The starting design was a 121-residue nanobody directed at a DUF2007 domain-containing protein from Alphaproteobacteria. No experiment stands behind the structures or affinity changes described here; all are computed predictions.

Target sequence: MECLVKTTDPVRLTLLQSLLDDAHIPHVVFDQHMAALEAGIGAFPRRVMVGPGWLRPARNLLRDEGQLYDD

Starting nanobody: QVQLQESGGGLVQPGGSLRLSCAASGRSLSDYAVSWFRQAPGKEREFVATASDRRGYTFYADSVQGRFTVSRDNAKNTVYLQMNSLKPEDTAVYYCAISLKDGSGRWIVYWGQGTQVTVSS

This is the structural model for those sequences.
Amino acid sequence: MECLVKTTDPVRLTLLQSLLDDAHIPHVVFDQHMAALEAGIGAFPRRVMVGPGWLRPARNLLRDEGQLYDD
Amino acid sequence: QVQLQESGGGLVQPGGSLRLSCAASGRSLSDYAVSWFRQAPGKEREFVATASDRRGYTFYADSVQGRFTVSRDNAKNTVYLQMNSLKPEDTAVYYCAISLKDGSGRWIVYWGQGTQVTVSS
């Protein structure tokens, strides 16, 4: 698994997952449990991880959608 | 359940061309991205190209950009990889794959069996 992008914003996380789902890019979100425990602090990012070999198409998709950045 | 079968591999001289086919059964490819990967001996499997029907995007690895072209024929439930200007570095087993989410939200990737491409003088 390779890290595509990090976000502390749960609304943005939903958008990112929707974009990847529509493009059929296999992905999983890491650190959701730790982020849920730190709700209200906003310090712990969630990592959107992509399947082996999908990093390049995923980055290109996010770049085209203006989403290739961490927050 | 999906079965994918690649074909069209072979032995070709540098500068030559081959067209690979990825035929599917059990599921229509029209709603899915179909990806091509390759694996050379002693190397990790690497991304080659994706044919996406939903967004109209095609994506190519830098090493094949301008030389390889993906296309699909939904009536035949088949995706093609046209490989031109082949180099010895393109020698590998080529795989096609599709990915989808199951009912539990987990991603499943279906792989073909692979077809050998050998580029040598």

Residues are numbered sequentially along each chain, not by an antibody scheme. The nanobody sat across two stretches of the target. At the first, where a helix runs into a loop, its Arg54, Arg55 and Lys101 met the target's acidic Asp21 and Asp22, while its Asp31, Tyr32, Ser99 and Trp107 gathered around the target's His24. At the second, its Ser35, Phe37, Phe47 and Phe59 covered the target surface from Gly53 to Asn60, including Trp54 and Pro57.

## Variant 1: positions 54, 55 and 99

Mutating arginine 54 to lysine, arginine 55 to glutamine and serine 99 to leucine sharply decreased predicted affinity. Arg54 had hydrogen-bonded to the backbone of target Asp22, Arg55 had formed salt bridges with target Asp22 and Glu65, and Ser99 had hydrogen-bonded to the backbone of target His24. The variant could not be placed reliably, but glutamine lacks the charge for a salt bridge and leucine has no hydroxyl. The starting design was kept.

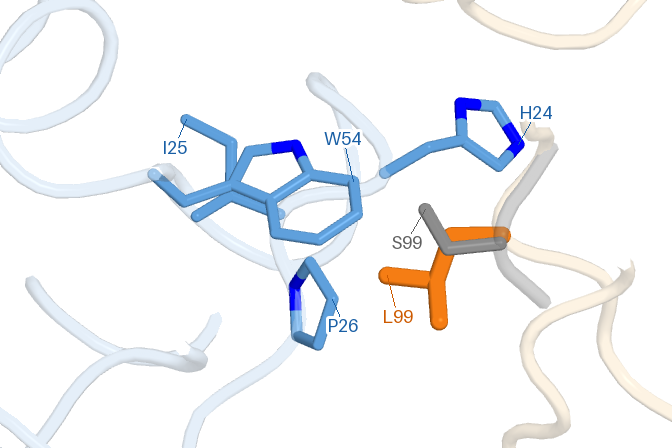
Serine 99 to leucine, overlaid on the earlier pose near target His24, Pro26 and Trp54, with the old side chain gray, the new one orange and target residues blue. Here and below, any dashes link polar atoms that lie close in one sampled model; the discussion ignores those that don't recur across predictions.

## Variant 2: positions 31, 57 and 107

Aspartate 31 to asparagine, tyrosine 57 to serine and tryptophan 107 to isoleucine gave a much poorer predicted binder. The nanobody's Asp31 had made a backbone hydrogen bond to target His24, and Tyr57 had only grazed target Asp64. Trp107, however, had lain across target Asp21 and His24 through His27, hydrogen-bonding to the last. No dependable pose emerged, plausibly because isoleucine cannot cover the same area.

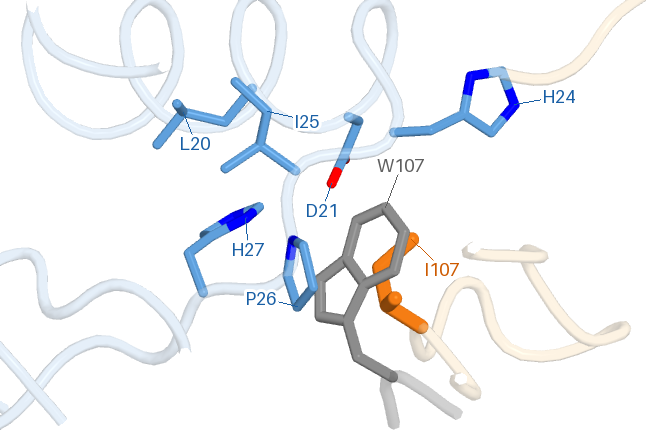
Tryptophan 107 to isoleucine, overlaid on the earlier pose beside target Asp21 and His24 through His27.

## Variant 3: positions 31, 99, 107 and 109

Together, aspartate 31 to serine, serine 99 to threonine, tryptophan 107 to tyrosine and valine 109 to threonine were expected to hurt binding badly. Threonine preserved the hydroxyl at 99, but tyrosine offered a smaller ring at 107, and a polar group replaced part of Val109, which had brushed target Pro26 and Trp54. With the pose uncertain, no single cause could be identified.

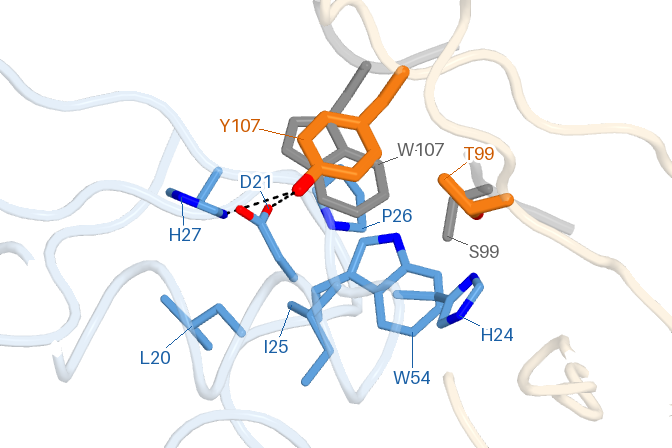
Tryptophan 107 to tyrosine and serine 99 to threonine, with target His24 through His27 and Trp54.

## Variant 4: positions 54, 57 and 99

Predicted affinity fell steeply with arginine 54 to lysine, tyrosine 57 to histidine and serine 99 to aspartate. Ser99 had rested against target Pro26 and bonded to the His24 backbone. A carboxylate there would be costly to bury and could not donate a hydrogen bond, although the new contacts remained unresolved.

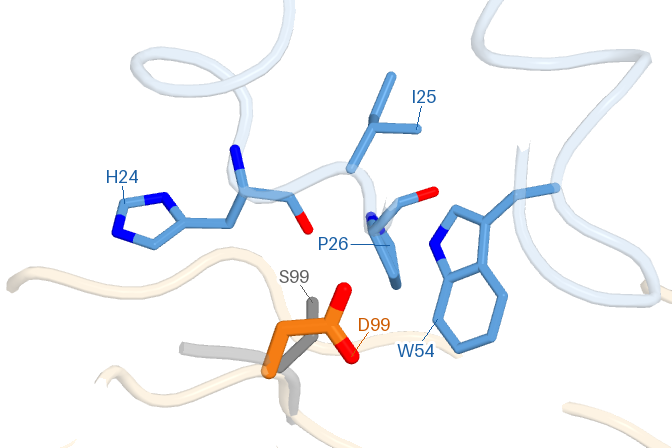
Serine 99 to aspartate, superimposed on the earlier pose with target His24, Ile25, Pro26 and Trp54.

## Variant 5: positions 32, 33 and 107

Tyrosine 32 to glutamine, alanine 33 to asparagine and tryptophan 107 to phenylalanine produced a large decrease in predicted affinity. Tyr32 had leaned on target His24, and Ala33 had sat just within reach of target Ala23 and His24. Asparagine may have crowded that spot, while phenylalanine lacked tryptophan's breadth and ring NH. No clear binding mode was found.

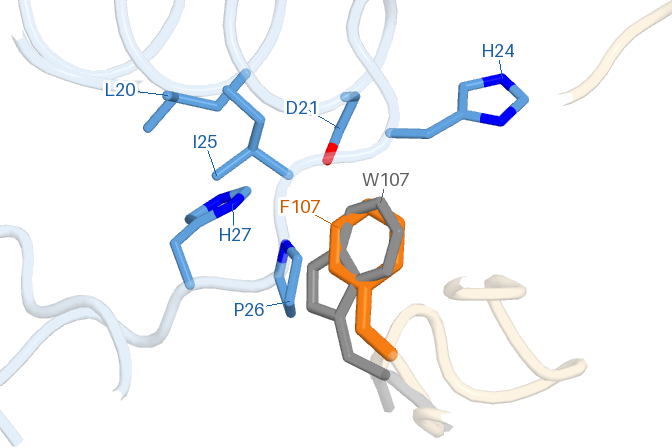
Tryptophan 107 to phenylalanine, next to target Asp21 and His24 through His27.

## Variant 6: positions 54, 55 and 107

The variant carrying arginine 54 to glutamine, arginine 55 to tyrosine and tryptophan 107 to lysine was a far poorer predicted binder. It removed both positive charges facing target Asp22 and exchanged a flat ring for a flexible chain. Lysine might in principle have reached target Asp21, but no settled pose supported that possibility.

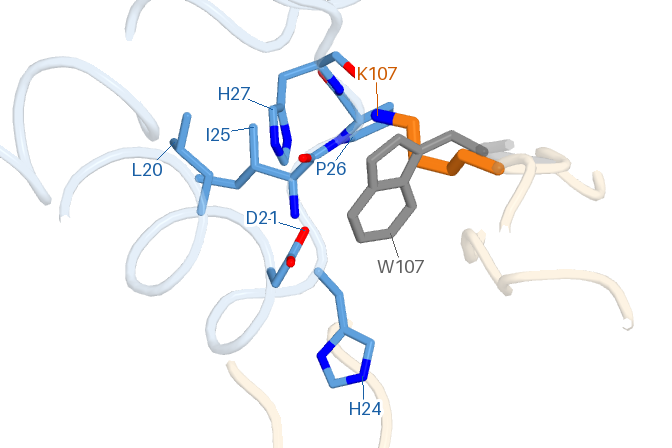
Tryptophan 107 to lysine, laid over the earlier pose near target Asp21, His24 and His27.

## Variant 7: positions 55, 99 and 107

Combining arginine 55 to glycine, serine 99 to glutamine and tryptophan 107 to leucine greatly decreased predicted affinity, and left the placement in doubt. Glycine could not replace Arg55's salt bridges, and glutamine was probably too long for the space beside target Pro26. Leucine kept position 107 hydrophobic but offered no flat face to the target loop.

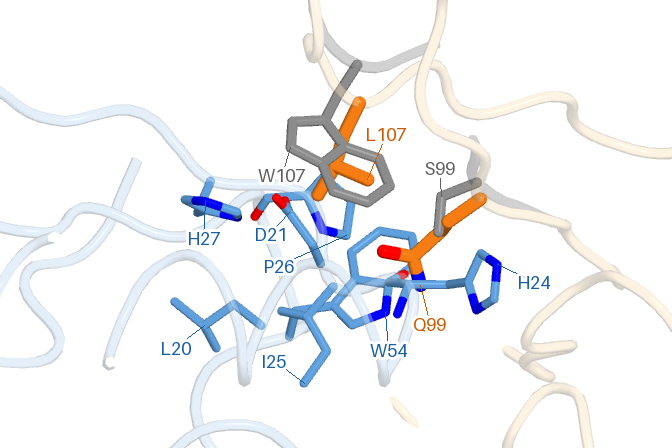
Tryptophan 107 to leucine and serine 99 to glutamine, overlaid on the earlier pose with target His24 through His27 and Trp54.

## Variant 8: positions 31, 55, 57 and 99

Aspartate 31 to tyrosine, arginine 55 to phenylalanine, tyrosine 57 to leucine and serine 99 to histidine were expected to hurt severely. Rings replaced two small residues bonded to target His24, and a nonpolar ring replaced the charge facing target Asp22 and Glu65. Crowding and lost charge pairing were both plausible, but the pose was too uncertain to distinguish them.

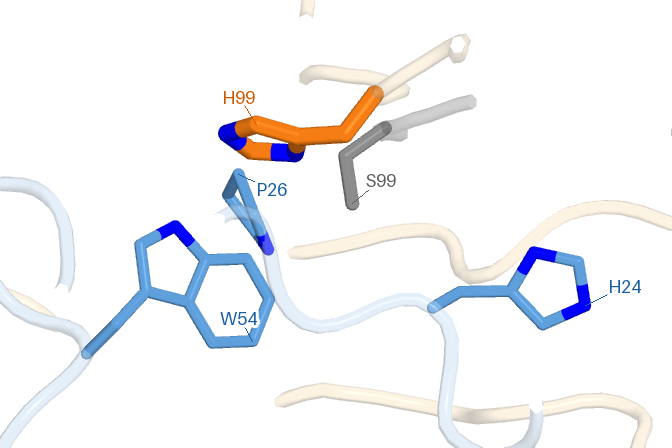
Serine 99 to histidine, with target His24, Pro26 and Trp54.

## Variant 9: positions 55, 57, 107 and 109

Changing arginine 55, tyrosine 57, tryptophan 107 and valine 109 all to glutamine lowered predicted affinity drastically. Glutamine can hydrogen-bond, but it supplies neither Arg55's charge nor the nonpolar surface that Trp107 and Val109 had presented to target Pro26. The variant found no convincing position on the target.

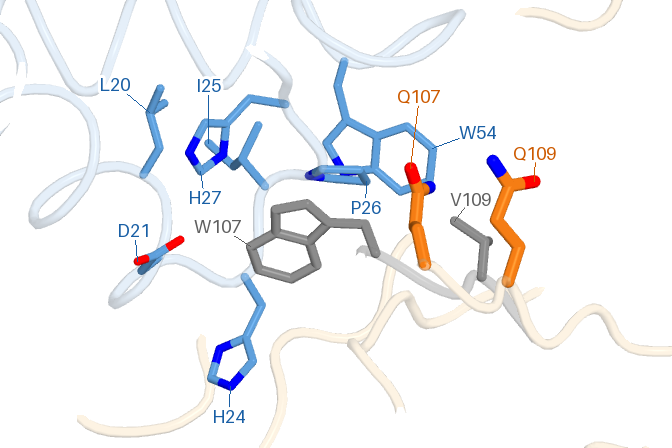
Tryptophan 107 and valine 109 to glutamine, superimposed on the earlier pose near target His24 through His27 and Trp54.

## Variant 10: positions 33, 55 and 59

With alanine 33 to serine, arginine 55 to tyrosine and phenylalanine 59 to tyrosine, predicted affinity decreased. Phe59 had packed against target Pro57 and Asn60. The mutations at 33 and 59 each added only a hydroxyl, so the loss of Arg55's charge was a reasonable suspect, though no trustworthy pose confirmed it.

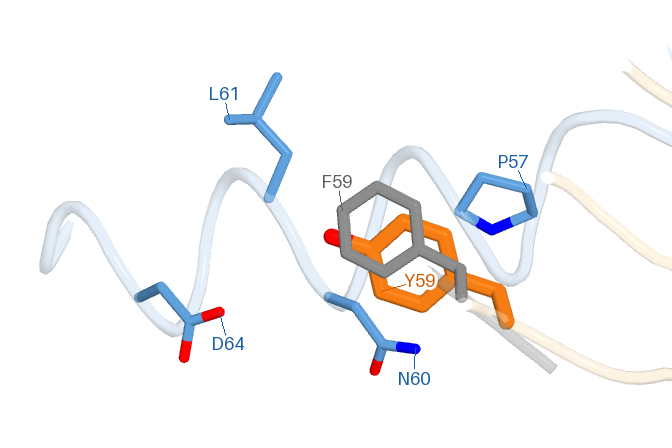
Phenylalanine 59 to tyrosine, beside target Pro57, Asn60, Leu61 and Asp64.

## Variant 11: positions 54, 55 and 57

Arginine 54 to glutamate, arginine 55 to lysine and tyrosine 57 to tryptophan made a poorer predicted binder. Lysine retained one positive charge, but glutamate put a negative one near target Asp22, where repulsion was likely. The placement was ambiguous, so the fit of the larger ring at 57 could not be judged. The starting design remained the best design so far.

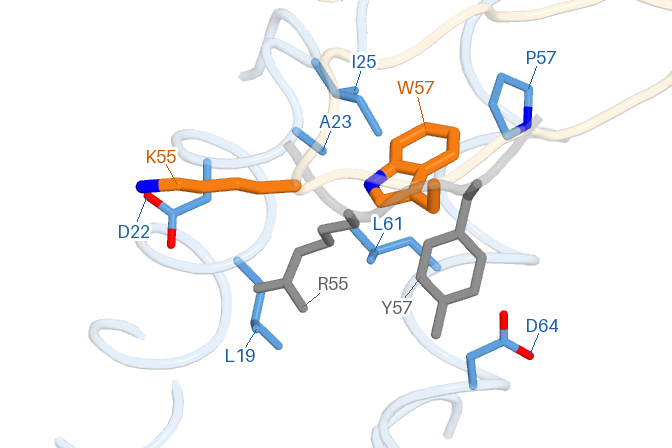
Tyrosine 57 to tryptophan and arginine 55 to lysine, with target Asp22, Ala23, Pro57, Leu61 and Asp64.

## Variant 12: positions 32, 33, 99 and 108

With tyrosine 32 to alanine, alanine 33 to glycine, serine 99 to threonine and isoleucine 108 to tyrosine, predicted affinity increased. Thr99 kept the hydrogen bond to the target's His24 backbone and the packing on Pro26, and also reached target Trp54, presumably through its extra methyl group. Ala32 and Gly33 only skimmed target His24, and position 108 made no lasting contact before or after.

The smaller residues may have let the nanobody settle closer. Its Asp31 gained a further hydrogen bond to target His24, and its Ser52 bonded to the target's Asp22 backbone and packed against Ala23, although Trp107 lost its hydrogen bond to target His27. Threonine 99 had also appeared in variant 3, so it could not be credited alone. All four mutations were carried forward.

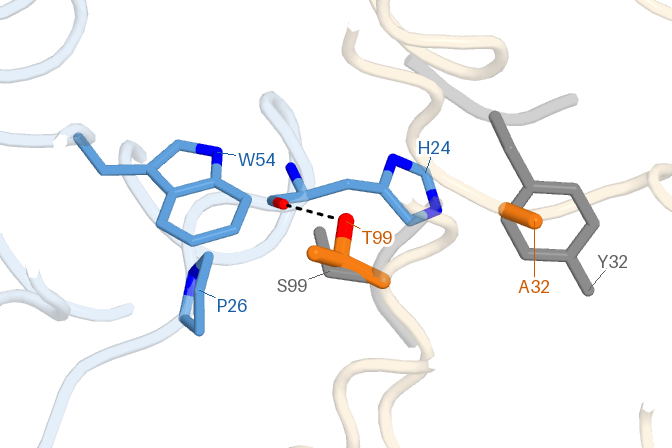
Serine 99 to threonine and tyrosine 32 to alanine, with target His24, Pro26 and Trp54.

## Variant 13: positions 33, 55 and 99

Glycine 33 to lysine, arginine 55 to lysine and threonine 99 to glycine gave a much poorer predicted binder than variant 12. Arg55 had been resting against target Asp22. Glycine removed the side chain that had touched target Pro26 and Trp54, while lysine at 33 may have obstructed the approach to target His24. No credible pose remained, and the mutations were dropped.

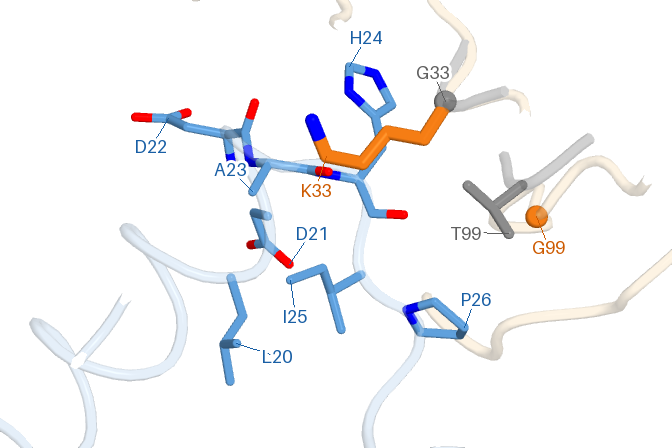
Threonine 99 to glycine and glycine 33 to lysine, overlaid on the earlier pose with target Leu20 through Pro26.

## Variant 14: positions 53, 100 and 103

Aspartate 53 to tryptophan, leucine 100 to phenylalanine and glycine 103 to serine were expected to help binding relative to variant 12. Asp53 had grazed target His24, but none of the three new residues touched the target consistently, so their own contacts did not explain the gain.

Elsewhere, the nanobody's Arg54 gained hydrogen bonds to the target's Asp21 backbone and His24, and its Thr50 packed against target Pro57, while a salt bridge between its Asp62 and target Arg56 disappeared. Altered loop shape, or the removal of a negative charge near an acidic patch, might have contributed. This became the best design so far.

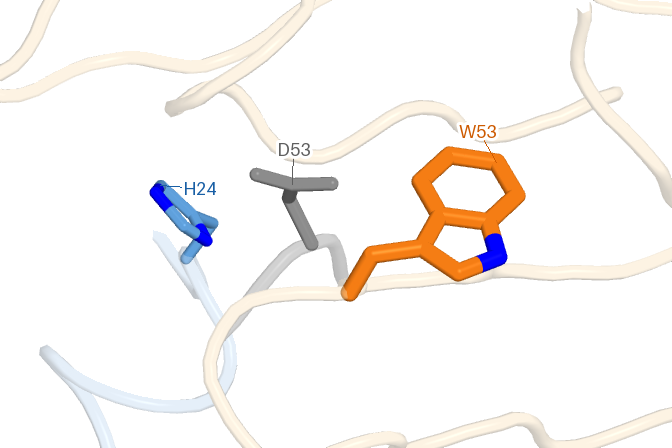
Aspartate 53 to tryptophan, shown with target His24.

## Variant 15: positions 32, 54 and 57

Against variant 14, alanine 32 to threonine, arginine 54 to threonine and tyrosine 57 to glutamine decreased predicted affinity considerably. Arg54 had formed a salt bridge with target Asp22 and hydrogen bonds to the target's Asp21 backbone and His24; the short, neutral threonine merely brushed Asp22 and His24. Tyr57 had by then packed against target Ala23 and Leu61 and hydrogen-bonded to Asn60 and the Pro57 and Leu61 backbones, whereas glutamine made only glancing contacts.

Thr32 touched target His24 as lightly as alanine had. Hydrogen bonds from the nanobody's Asp31 to target His24 and its Ser35 to target Trp54 were also lost, and shifted packing by its Phe47 and Phe59 apparently did not compensate.

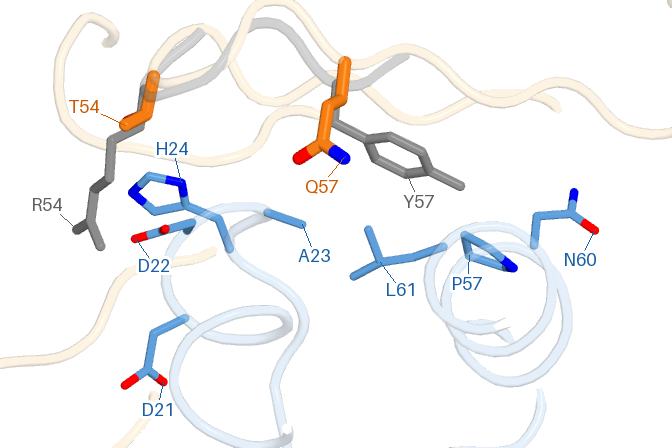
Tyrosine 57 to glutamine and arginine 54 to threonine, with target Asp21 through His24, Pro57, Asn60 and Leu61.

## Variant 16: positions 31, 35 and 57

Aspartate 31 to serine, serine 35 to glycine and tyrosine 57 to leucine yielded a poorer predicted binder than variant 14. Ser31 kept the backbone hydrogen bond to target His24 but lost the additional one, and Gly35 gave up both packing and hydrogen bonding with target Trp54. Leu57 packed against target Asp22 and Ala23 but made none of tyrosine's hydrogen bonds. The nanobody's Arg54 also lost its hydrogen bonds to target Asp21 and His24, suggesting that these contacts depended on one another.

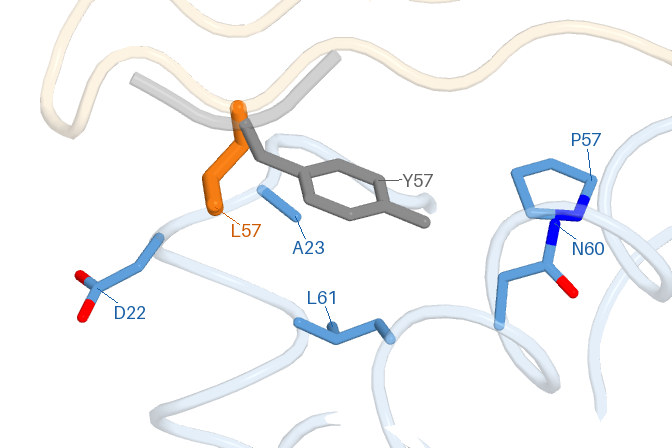
Tyrosine 57 to leucine, near target Asp22, Ala23, Pro57, Asn60 and Leu61.

## The resulting design

Variant 14 was the best overall, combining its three mutations with the four from variant 12. It was a far better predicted binder than the starting design, although its modelled interface was only moderately certain.

Final nanobody: QVQLQESGGGLVQPGGSLRLSCAASGRSLSDAGVSWFRQAPGKEREFVATASWRRGYTFYADSVQGRFTVSRDNAKNTVYLQMNSLKPEDTAVYYCAITFKDSSGRWYVYWGQGTQVTVSS

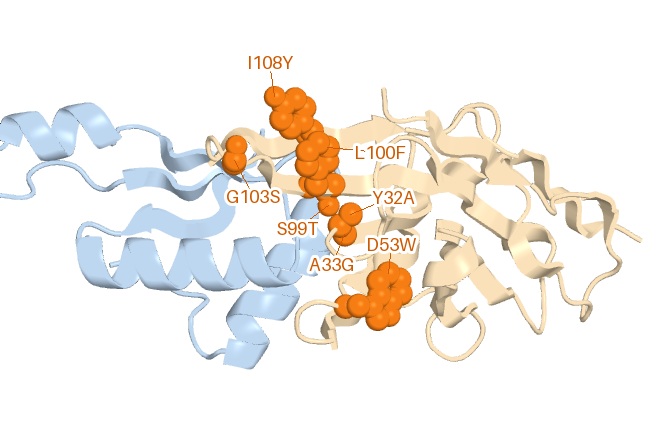
The final complex, with the target pale blue, the nanobody pale orange and side chains that differ from the start as orange spheres.

Because mutations always came in groups, the preferences at individual positions remained inferences. The predictions favored arginines at nanobody positions 54 and 55, with Lys101, facing the target's Asp21 and Asp22. They favored tryptophan at 107 across the target's His24 through His27, and a small hydroxyl-bearing residue at 99, with threonine reaching both Pro26 and Trp54. Around target His24, the favored arrangement had small residues at 32 and 33 and hydrogen bonds from the nanobody's Asp31 and Ser52.

On the target's second stretch, the predictions favored Tyr57 for its combination of ring and hydroxyl, Ser35 against target Trp54, and nonpolar cover over target Trp54 and Pro57 from the nanobody's Phe37, Phe47, Phe59, Val109 and Trp111. They disfavored combinations that shrank Trp107, replaced either arginine, put a bulky or charged residue at 33 or 99, or stripped away the hydrogen bonding at 35 and 57.